Substitutions in a minibinder against a methyltransferase small domain-containing protein

The target was a methyltransferase small domain-containing protein, or possibly one domain of it, with this sequence: MRPLPRSSAGSSPSDHGAEAGEASKVGAHLVGRHGEVGECEFTMFGRQWHLLPEVFAPAHTDSTQLFTRWLPFPVGGTFLEMGCGAGVTAVTAALEGCARVTAADINPQAVRNTRLNAARHGVADRVEAVRSDLFDALDPGARFDVVFWNSNVVHAPADFAYTRGLEHAVFDRDYAAHRRYVRDGLARLSGSGRLFLGFNSLGDTARLDAAVAQAGARITEHATLTNRASDVPVAFRLMEITR

The site was an arginine-rich helix together with neighbouring strand and loop residues. The starting design was a 65-residue minibinder: MKKEKLKKLNKEFKKEFNKLLAEQKKLRDKGITGKTPEFKKVVKKMVDDAEKYTEEYQKIKKEKK

Predicted structure:
Amino acid sequence: MRPLPRSSAGSSPSDHGAEAGEASKVGAHLVGRHGEVGECEFTMFGRQWHLLPEVFAPAHTDSTQLFTRWLPFPVGGTFLEMGCGAGVTAVTAALEGCARVTAADINPQAVRNTRLNAARHGVADRVEAVRSDLFDALDPGARFDVVFWNSNVVHAPADFAYTRGLEHAVFDRDYAAHRRYVRDGLARLSGSGRLFLGFNSLGDTARLDAAVAQAGARITEHATLTNRASDVPVAFRLMEITR
Amino acid sequence: MKKEKLKKLNKEFKKEFNKLLAEQKKLRDKGITGKTPEFKKVVKKMVDDAEKYTEEYQKIKKEKK
């Protein structure tokens, strides 16, 4: 599979649609809609994929398709995905020539789903799916050529209670996971490694910018596209974070 | 030895897993899909077998010489 050309990288859609109440309402709608999708199969990149219960359904949003096409997979190198979900991006990285792929998710169903899809597509020996809260369960000495997280962009207040596994795919309580990802992701790069974050117009740009500044880093937009195919139009942004 | 064990494990797993994929395809061809107990049973076995493979793979990788 070939990556999409970058589009209008210097143009930033306005973050005006990221009002806290509006974004939270859209986030709750996405959780409800994805919770209605039971165990099934879906097609993406000309391949069939399994979807297990309580795993975020990539077919109902374009983020997985866009970010997977935009990422510069390190052929012969190492790739780490946080929030691997059904495993489409991680498995595609292996199929595109990554020598080793680590796929992490806090949701144990996502870990099982990624293992299933890696087996289905013949790359189970190159894709290691691990239950982890971001980097917590990973080998502290492991370094990666590309690190990516298709992030849970919707801010939730500090007292938000997670009651469903799917909520972890949409909401970041107090943006704590974004702060941890930026700090710890930079520390996990190989010498020429690159850190990417999947972001979108439902996200809290001010809080993301603060997290990047706190890490002493910079953030730039690698690729972007506004997709109106879903019930909720979203501007998808693949961000790169550099020291 | 470790590399030979992993090659044998991978070959055996791919062979057995492909049988499950073929069984799933036969169910789909008959219109028997994810809402049915028959389809769910095949998927459960596929999940269970992929997890067993992961465990065995990790045991071999962690073996001392």

Every structure and binding outcome described here was predicted by computation, and none was measured.

The target helix presented R112, R115, L116, A119 and R120, flanked by E41, H50 and L52 and by a loop carrying A124 and D125. The binder met this surface with two helices. Each mutant made one substitution in the incumbent, the best design up to that point, and was compared with it.

Mutant 1. M46N, in the binder's second helix, ranked worse than the starting design. The methionine had packed against target H50 and L116, whereas the mutant could not be placed reliably on the target. A shorter, polar side chain probably covered this largely nonpolar patch poorly.

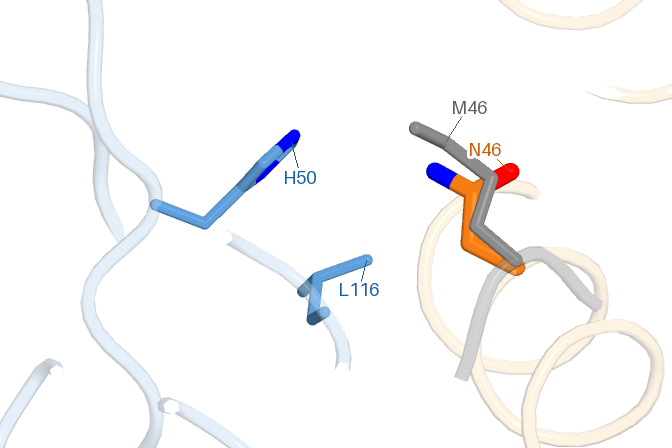
M46N overlaid on the earlier pose, with the old side chain in gray, the new one in orange, and target H50 and L116 in blue. The close-ups each come from a single predicted structure, whose polar contacts are dashed; the text follows the consensus of the predictions, so the two can differ.

Mutant 2. Predicted binding was weaker with L21W, in the first helix. The leucine had rested against target R120, and no dependable pose emerged with tryptophan. The large indole ring may not have fitted where leucine lay against the arginine.

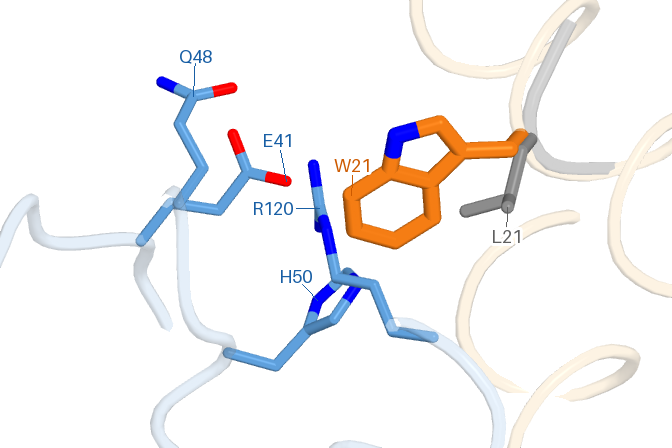
L21W superimposed on the earlier pose, beside target E41, Q48, H50 and R120.

Mutant 3. T54V, in the second helix, gave a poorer predicted binder. The threonine had packed against target R115; the mutant's placement was uncertain. Valine has nearly the same shape but carries a methyl in place of the hydroxyl, which suggested that polarity mattered here.

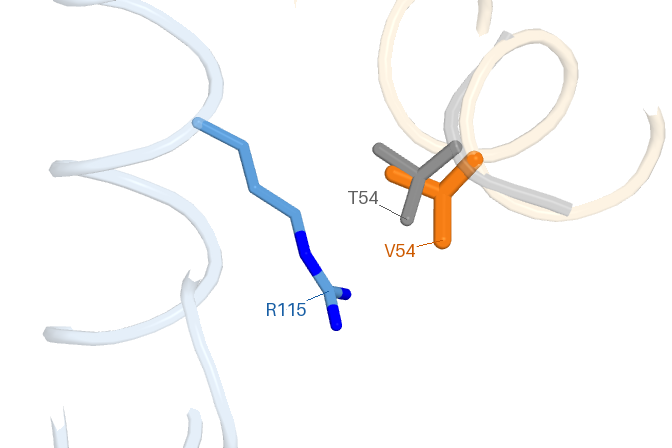
T54V and target R115, shown in the earlier pose.

Mutant 4. A50K, also in the second helix, ranked worse. The alanine had sat against target R115, and the lysine mutant lacked a reliable binding mode. A long, positive side chain could have both crowded and repelled the arginine.

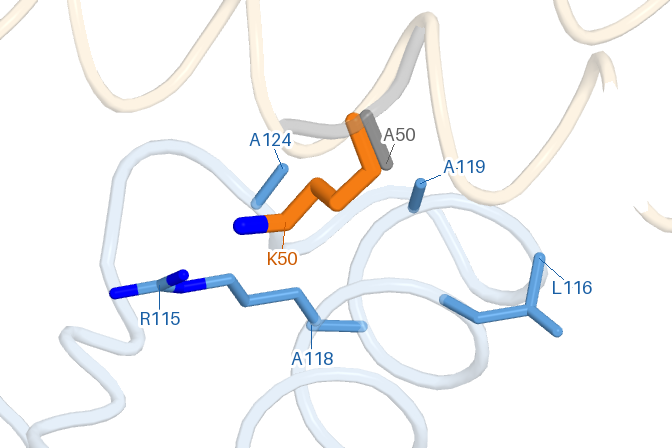
A50K overlaid on the earlier pose, among target R115, L116, A118, A119 and A124.

Mutant 5. With T54D, predicted binding was weaker. Aspartate might in principle have paired with target R115, the threonine's packing partner, but the complex was too uncertain to show this. Opposite charge was evidently not enough, perhaps because aspartate lacks threonine's β-branched shape.

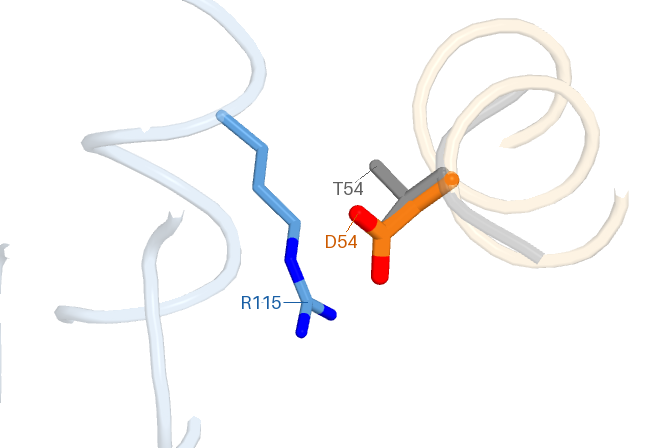
T54D placed on the earlier pose, next to target R115.

Mutant 6. N10T, in the first helix, ranked about the same as the incumbent and was not kept. The asparagine had only grazed target D125, while threonine packed against it. Binder K14 also gained packing and a backbone hydrogen bond with target G122. These added contacts did not translate into a better rank.

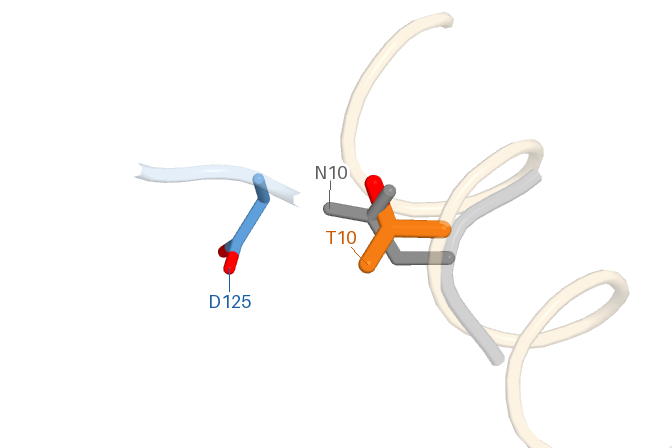
N10T beside target D125.

Mutant 7. The first-helix substitution Q24T made a poorer predicted binder. The glutamine had formed a hydrogen bond with target E41, and the mutant had no trustworthy pose. Threonine is also polar, but was probably too short to reach the carboxylate.

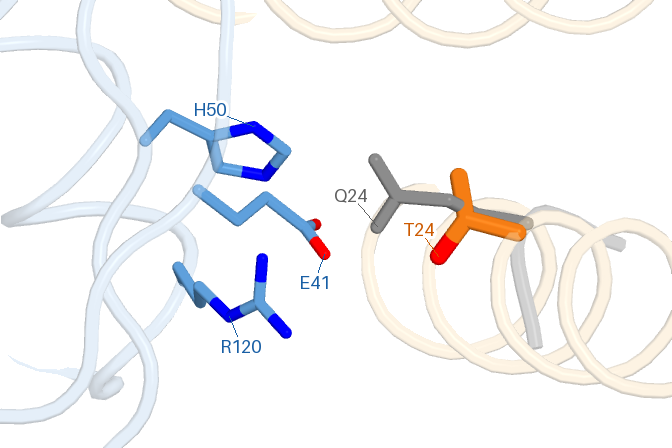
Q24T superimposed on the earlier pose, with target E41, H50 and R120.

Mutant 8. F17Y, in the first helix, ranked worse. The phenylalanine had packed against target A119; with tyrosine, the binder's position was doubtful. The added hydroxyl may have been hard to accommodate at a close nonpolar contact.

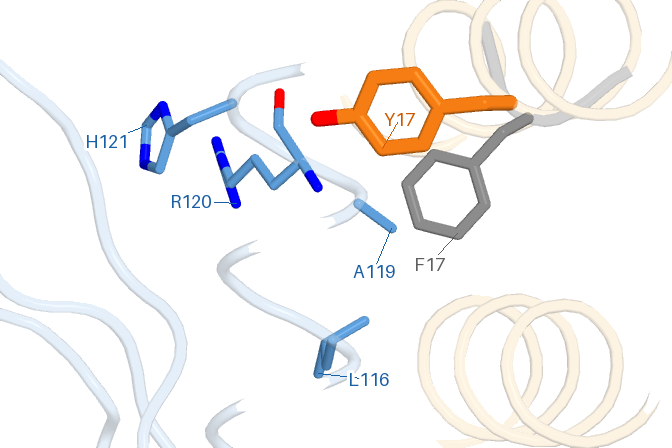
F17Y in the earlier pose, near target L116, A119, R120 and H121.

Mutant 9. R28H, further along the first helix, weakened predicted binding. The arginine had formed a salt bridge with target E41 while lying near the like charge of target R120. The mutant could not be positioned with confidence. Histidine, shorter and mostly neutral, probably lost more by giving up the bridge than it gained by easing repulsion.

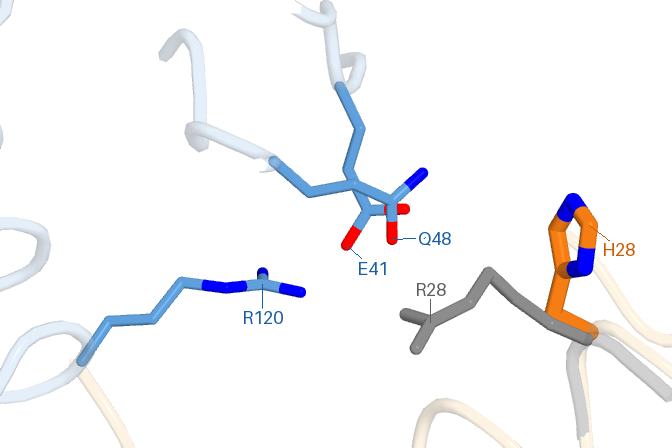
R28H overlaid on the earlier pose, with target E41, Q48 and R120.

Mutant 10. Y57R, in the second helix, ranked far better and replaced the starting design as the incumbent. Arginine kept the tyrosine's hydrogen bond to the backbone of target D125, added packing against that residue and formed a salt bridge with target E128. A long, positive side chain appeared well suited to this acidic edge of the site. Elsewhere, binder Q24 switched its hydrogen bond from target E41 to H50, and binder E51 moved its salt bridge from target R112 to R115, against which it now also packed. These rearrangements may have contributed.

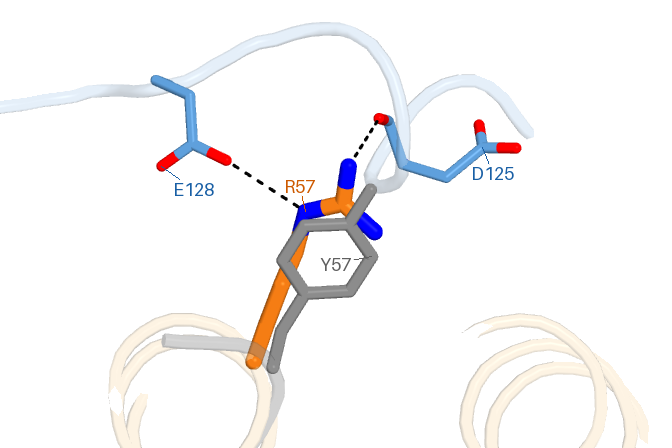
Y57R with target D125 and E128.

Mutant 11. Added to the Y57R incumbent, A50Y ranked far worse. The alanine's contact with target R115 gave way to an unreliable complex. Since both lysine and tyrosine had fared poorly here, lack of room was the simplest shared explanation.

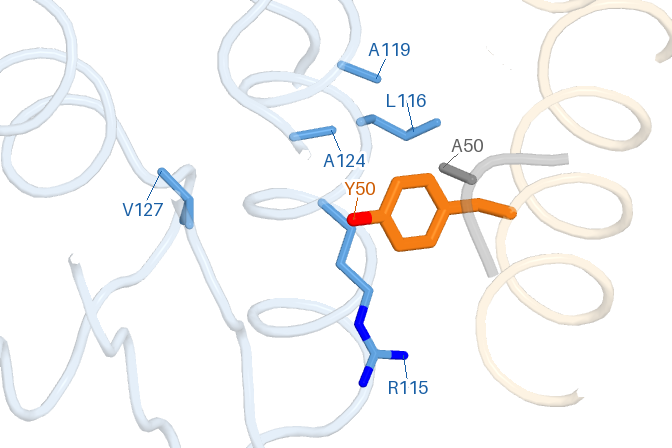
A50Y among target R115, L116, A119, A124 and V127.

Mutant 12. Predicted binding was far weaker with E51L, in the second helix. The glutamate had packed against target R112 and R115 and formed a salt bridge with R115. No convincing pose was found with leucine, which could offer a nonpolar surface but no charge to complement the two arginines.

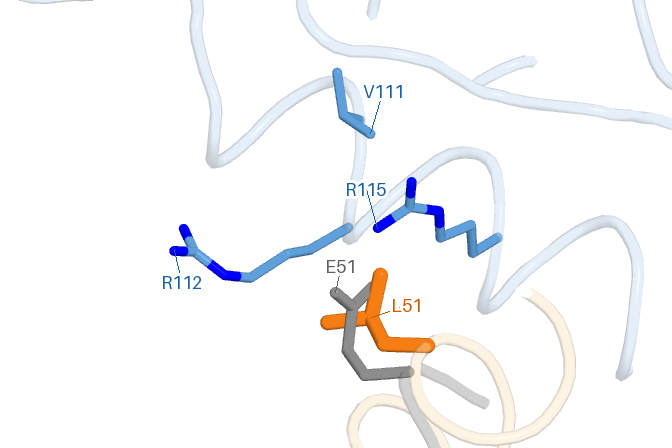
E51L placed on the earlier pose, beside target V111, R112 and R115.

Mutant 13. N10Q produced a far poorer predicted binder. The asparagine had made only marginal contact with target D125, yet lengthening it by one methylene left the binding mode uncertain. The contacts did not explain so large a loss.

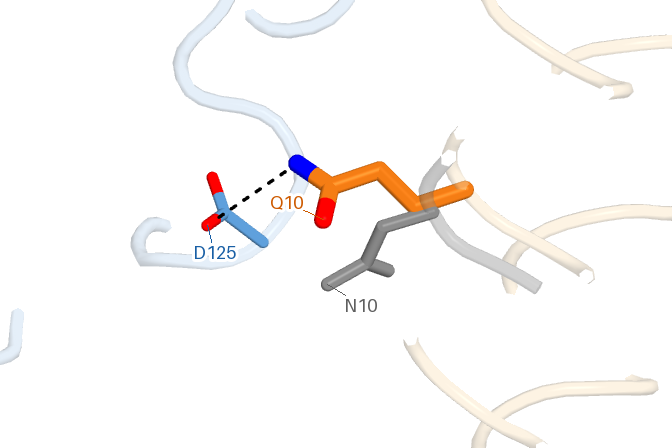
N10Q next to target D125.

Mutant 14. E51W ranked far worse than the incumbent. It removed the glutamate's salt bridge with target R115, and the mutant had no dependable placement. Tryptophan can stack against arginine, but this result and that of E51L suggested that the position needed a negative charge more than a hydrophobic surface.

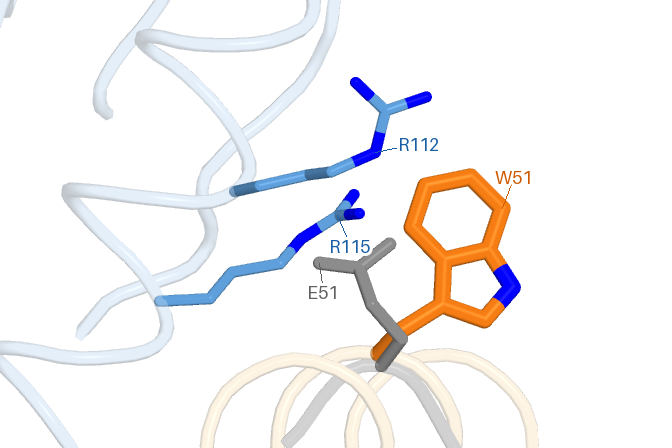
E51W superimposed on the earlier pose, with target R112 and R115.

Mutant 15. F39Y, in the second helix, strengthened predicted binding and was carried forward with Y57R. The phenylalanine had scarcely reached target E41, whereas tyrosine formed a hydrogen bond with it. Binder Q24 returned from target H50 to E41, and binder F17 lost a packing contact with target L116. The gain plausibly came from placing a hydroxyl beside a carboxylate while preserving the aromatic ring.

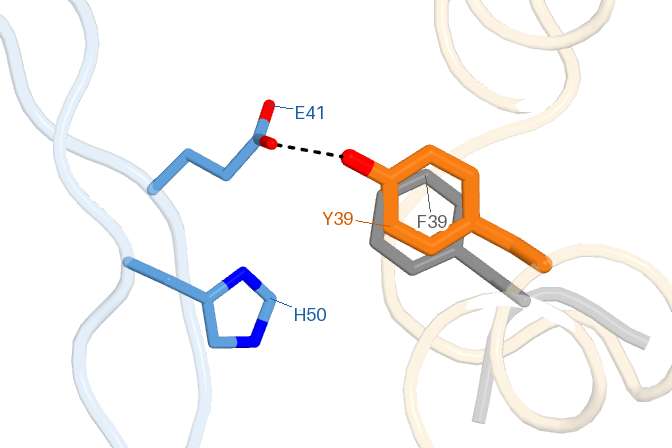
F39Y with target E41 and H50.

Mutant 16. F17L ranked far worse than the doubly substituted incumbent. The phenylalanine had still packed against target A119, and the leucine mutant could not be placed reliably. Leucine is nonpolar but smaller and not flat. Together with F17Y, this pointed to a preference for an unmodified phenyl ring.

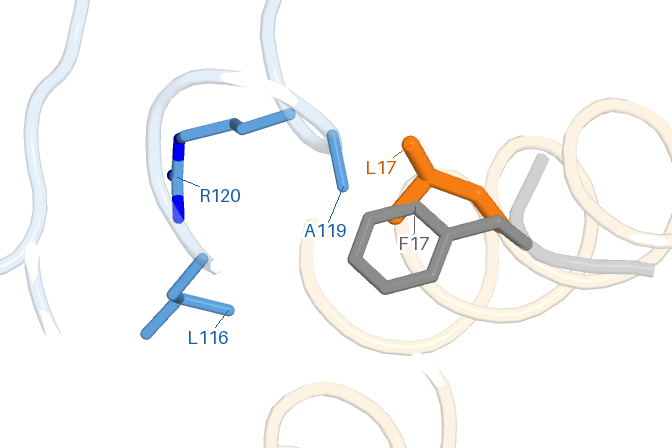
F17L overlaid on the earlier pose, near target L116, A119 and R120.

Mutant 17. T54V, now tested alongside F39Y and Y57R, gave far weaker predicted binding. Valine packed against target R115 as threonine had, but the binder shifted on the target. That retained contact did not explain the loss. The poorer rank in both backgrounds suggested a role for the hydroxyl, although no hydrogen-bond partner was identified.

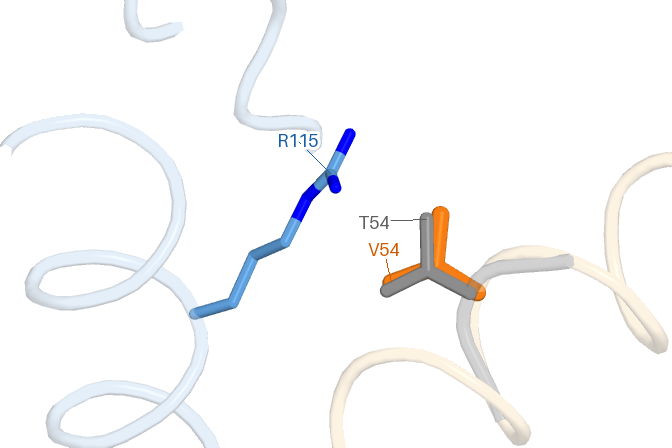
T54V beside target R115.

The best design was mutant 15, which carried F39Y and Y57R, ranked far better than the start and had a confidently predicted interface. Its sequence was: MKKEKLKKLNKEFKKEFNKLLAEQKKLRDKGITGKTPEYKKVVKKMVDDAEKYTEERQKIKKEKK

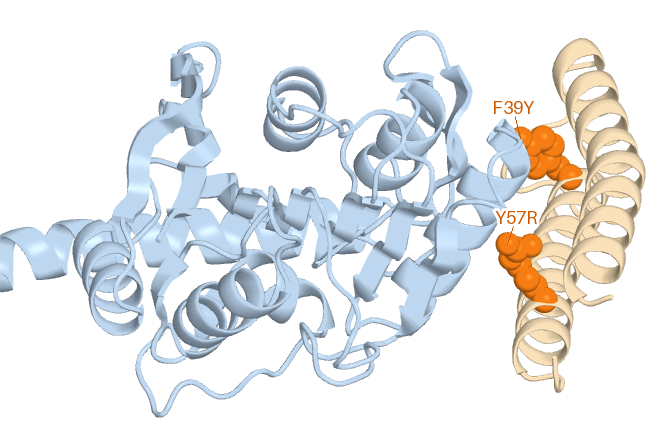
The final complex, with the target in pale blue, the binder in pale orange and the side chains introduced by F39Y and Y57R as orange spheres.

The predictions favored a closely fitted, mostly nonpolar centre. Binder F13 and F17 packed against target A119, L21 against target R120, and Y53 against target A124. Binder V43, M46 and V47 together covered target H50, L52 and L116, while binder A50 and T54 met target R115. Among the residues tried, the preferred ones were phenylalanine at binder position 17, leucine at 21, methionine at 46, a small alanine at 50 and threonine at 54.

Around this centre, the predictions favored polar side chains with the reach and charge to complement the target. Target E41 accepted hydrogen bonds from binder Q24 and Y39 and a salt bridge from binder R28, and Q24 also bonded to target R120. Acidic binder E51 paired with target R115. Arginine was favored at binder position 57, where it engaged target D125, although in the final model target E128 was met instead by binder Q58 and K61.

The predictions argued against adding bulk at binder positions 21 and 50, shortening the side chains at 24, 28 and 46, replacing the charge at 51 with a hydrophobic group, and even the conservative changes tried at 17 and 54 or glutamine at 10. Both favored substitutions left the central residues in place and added a polar contact with an acidic target residue at the edge of the site.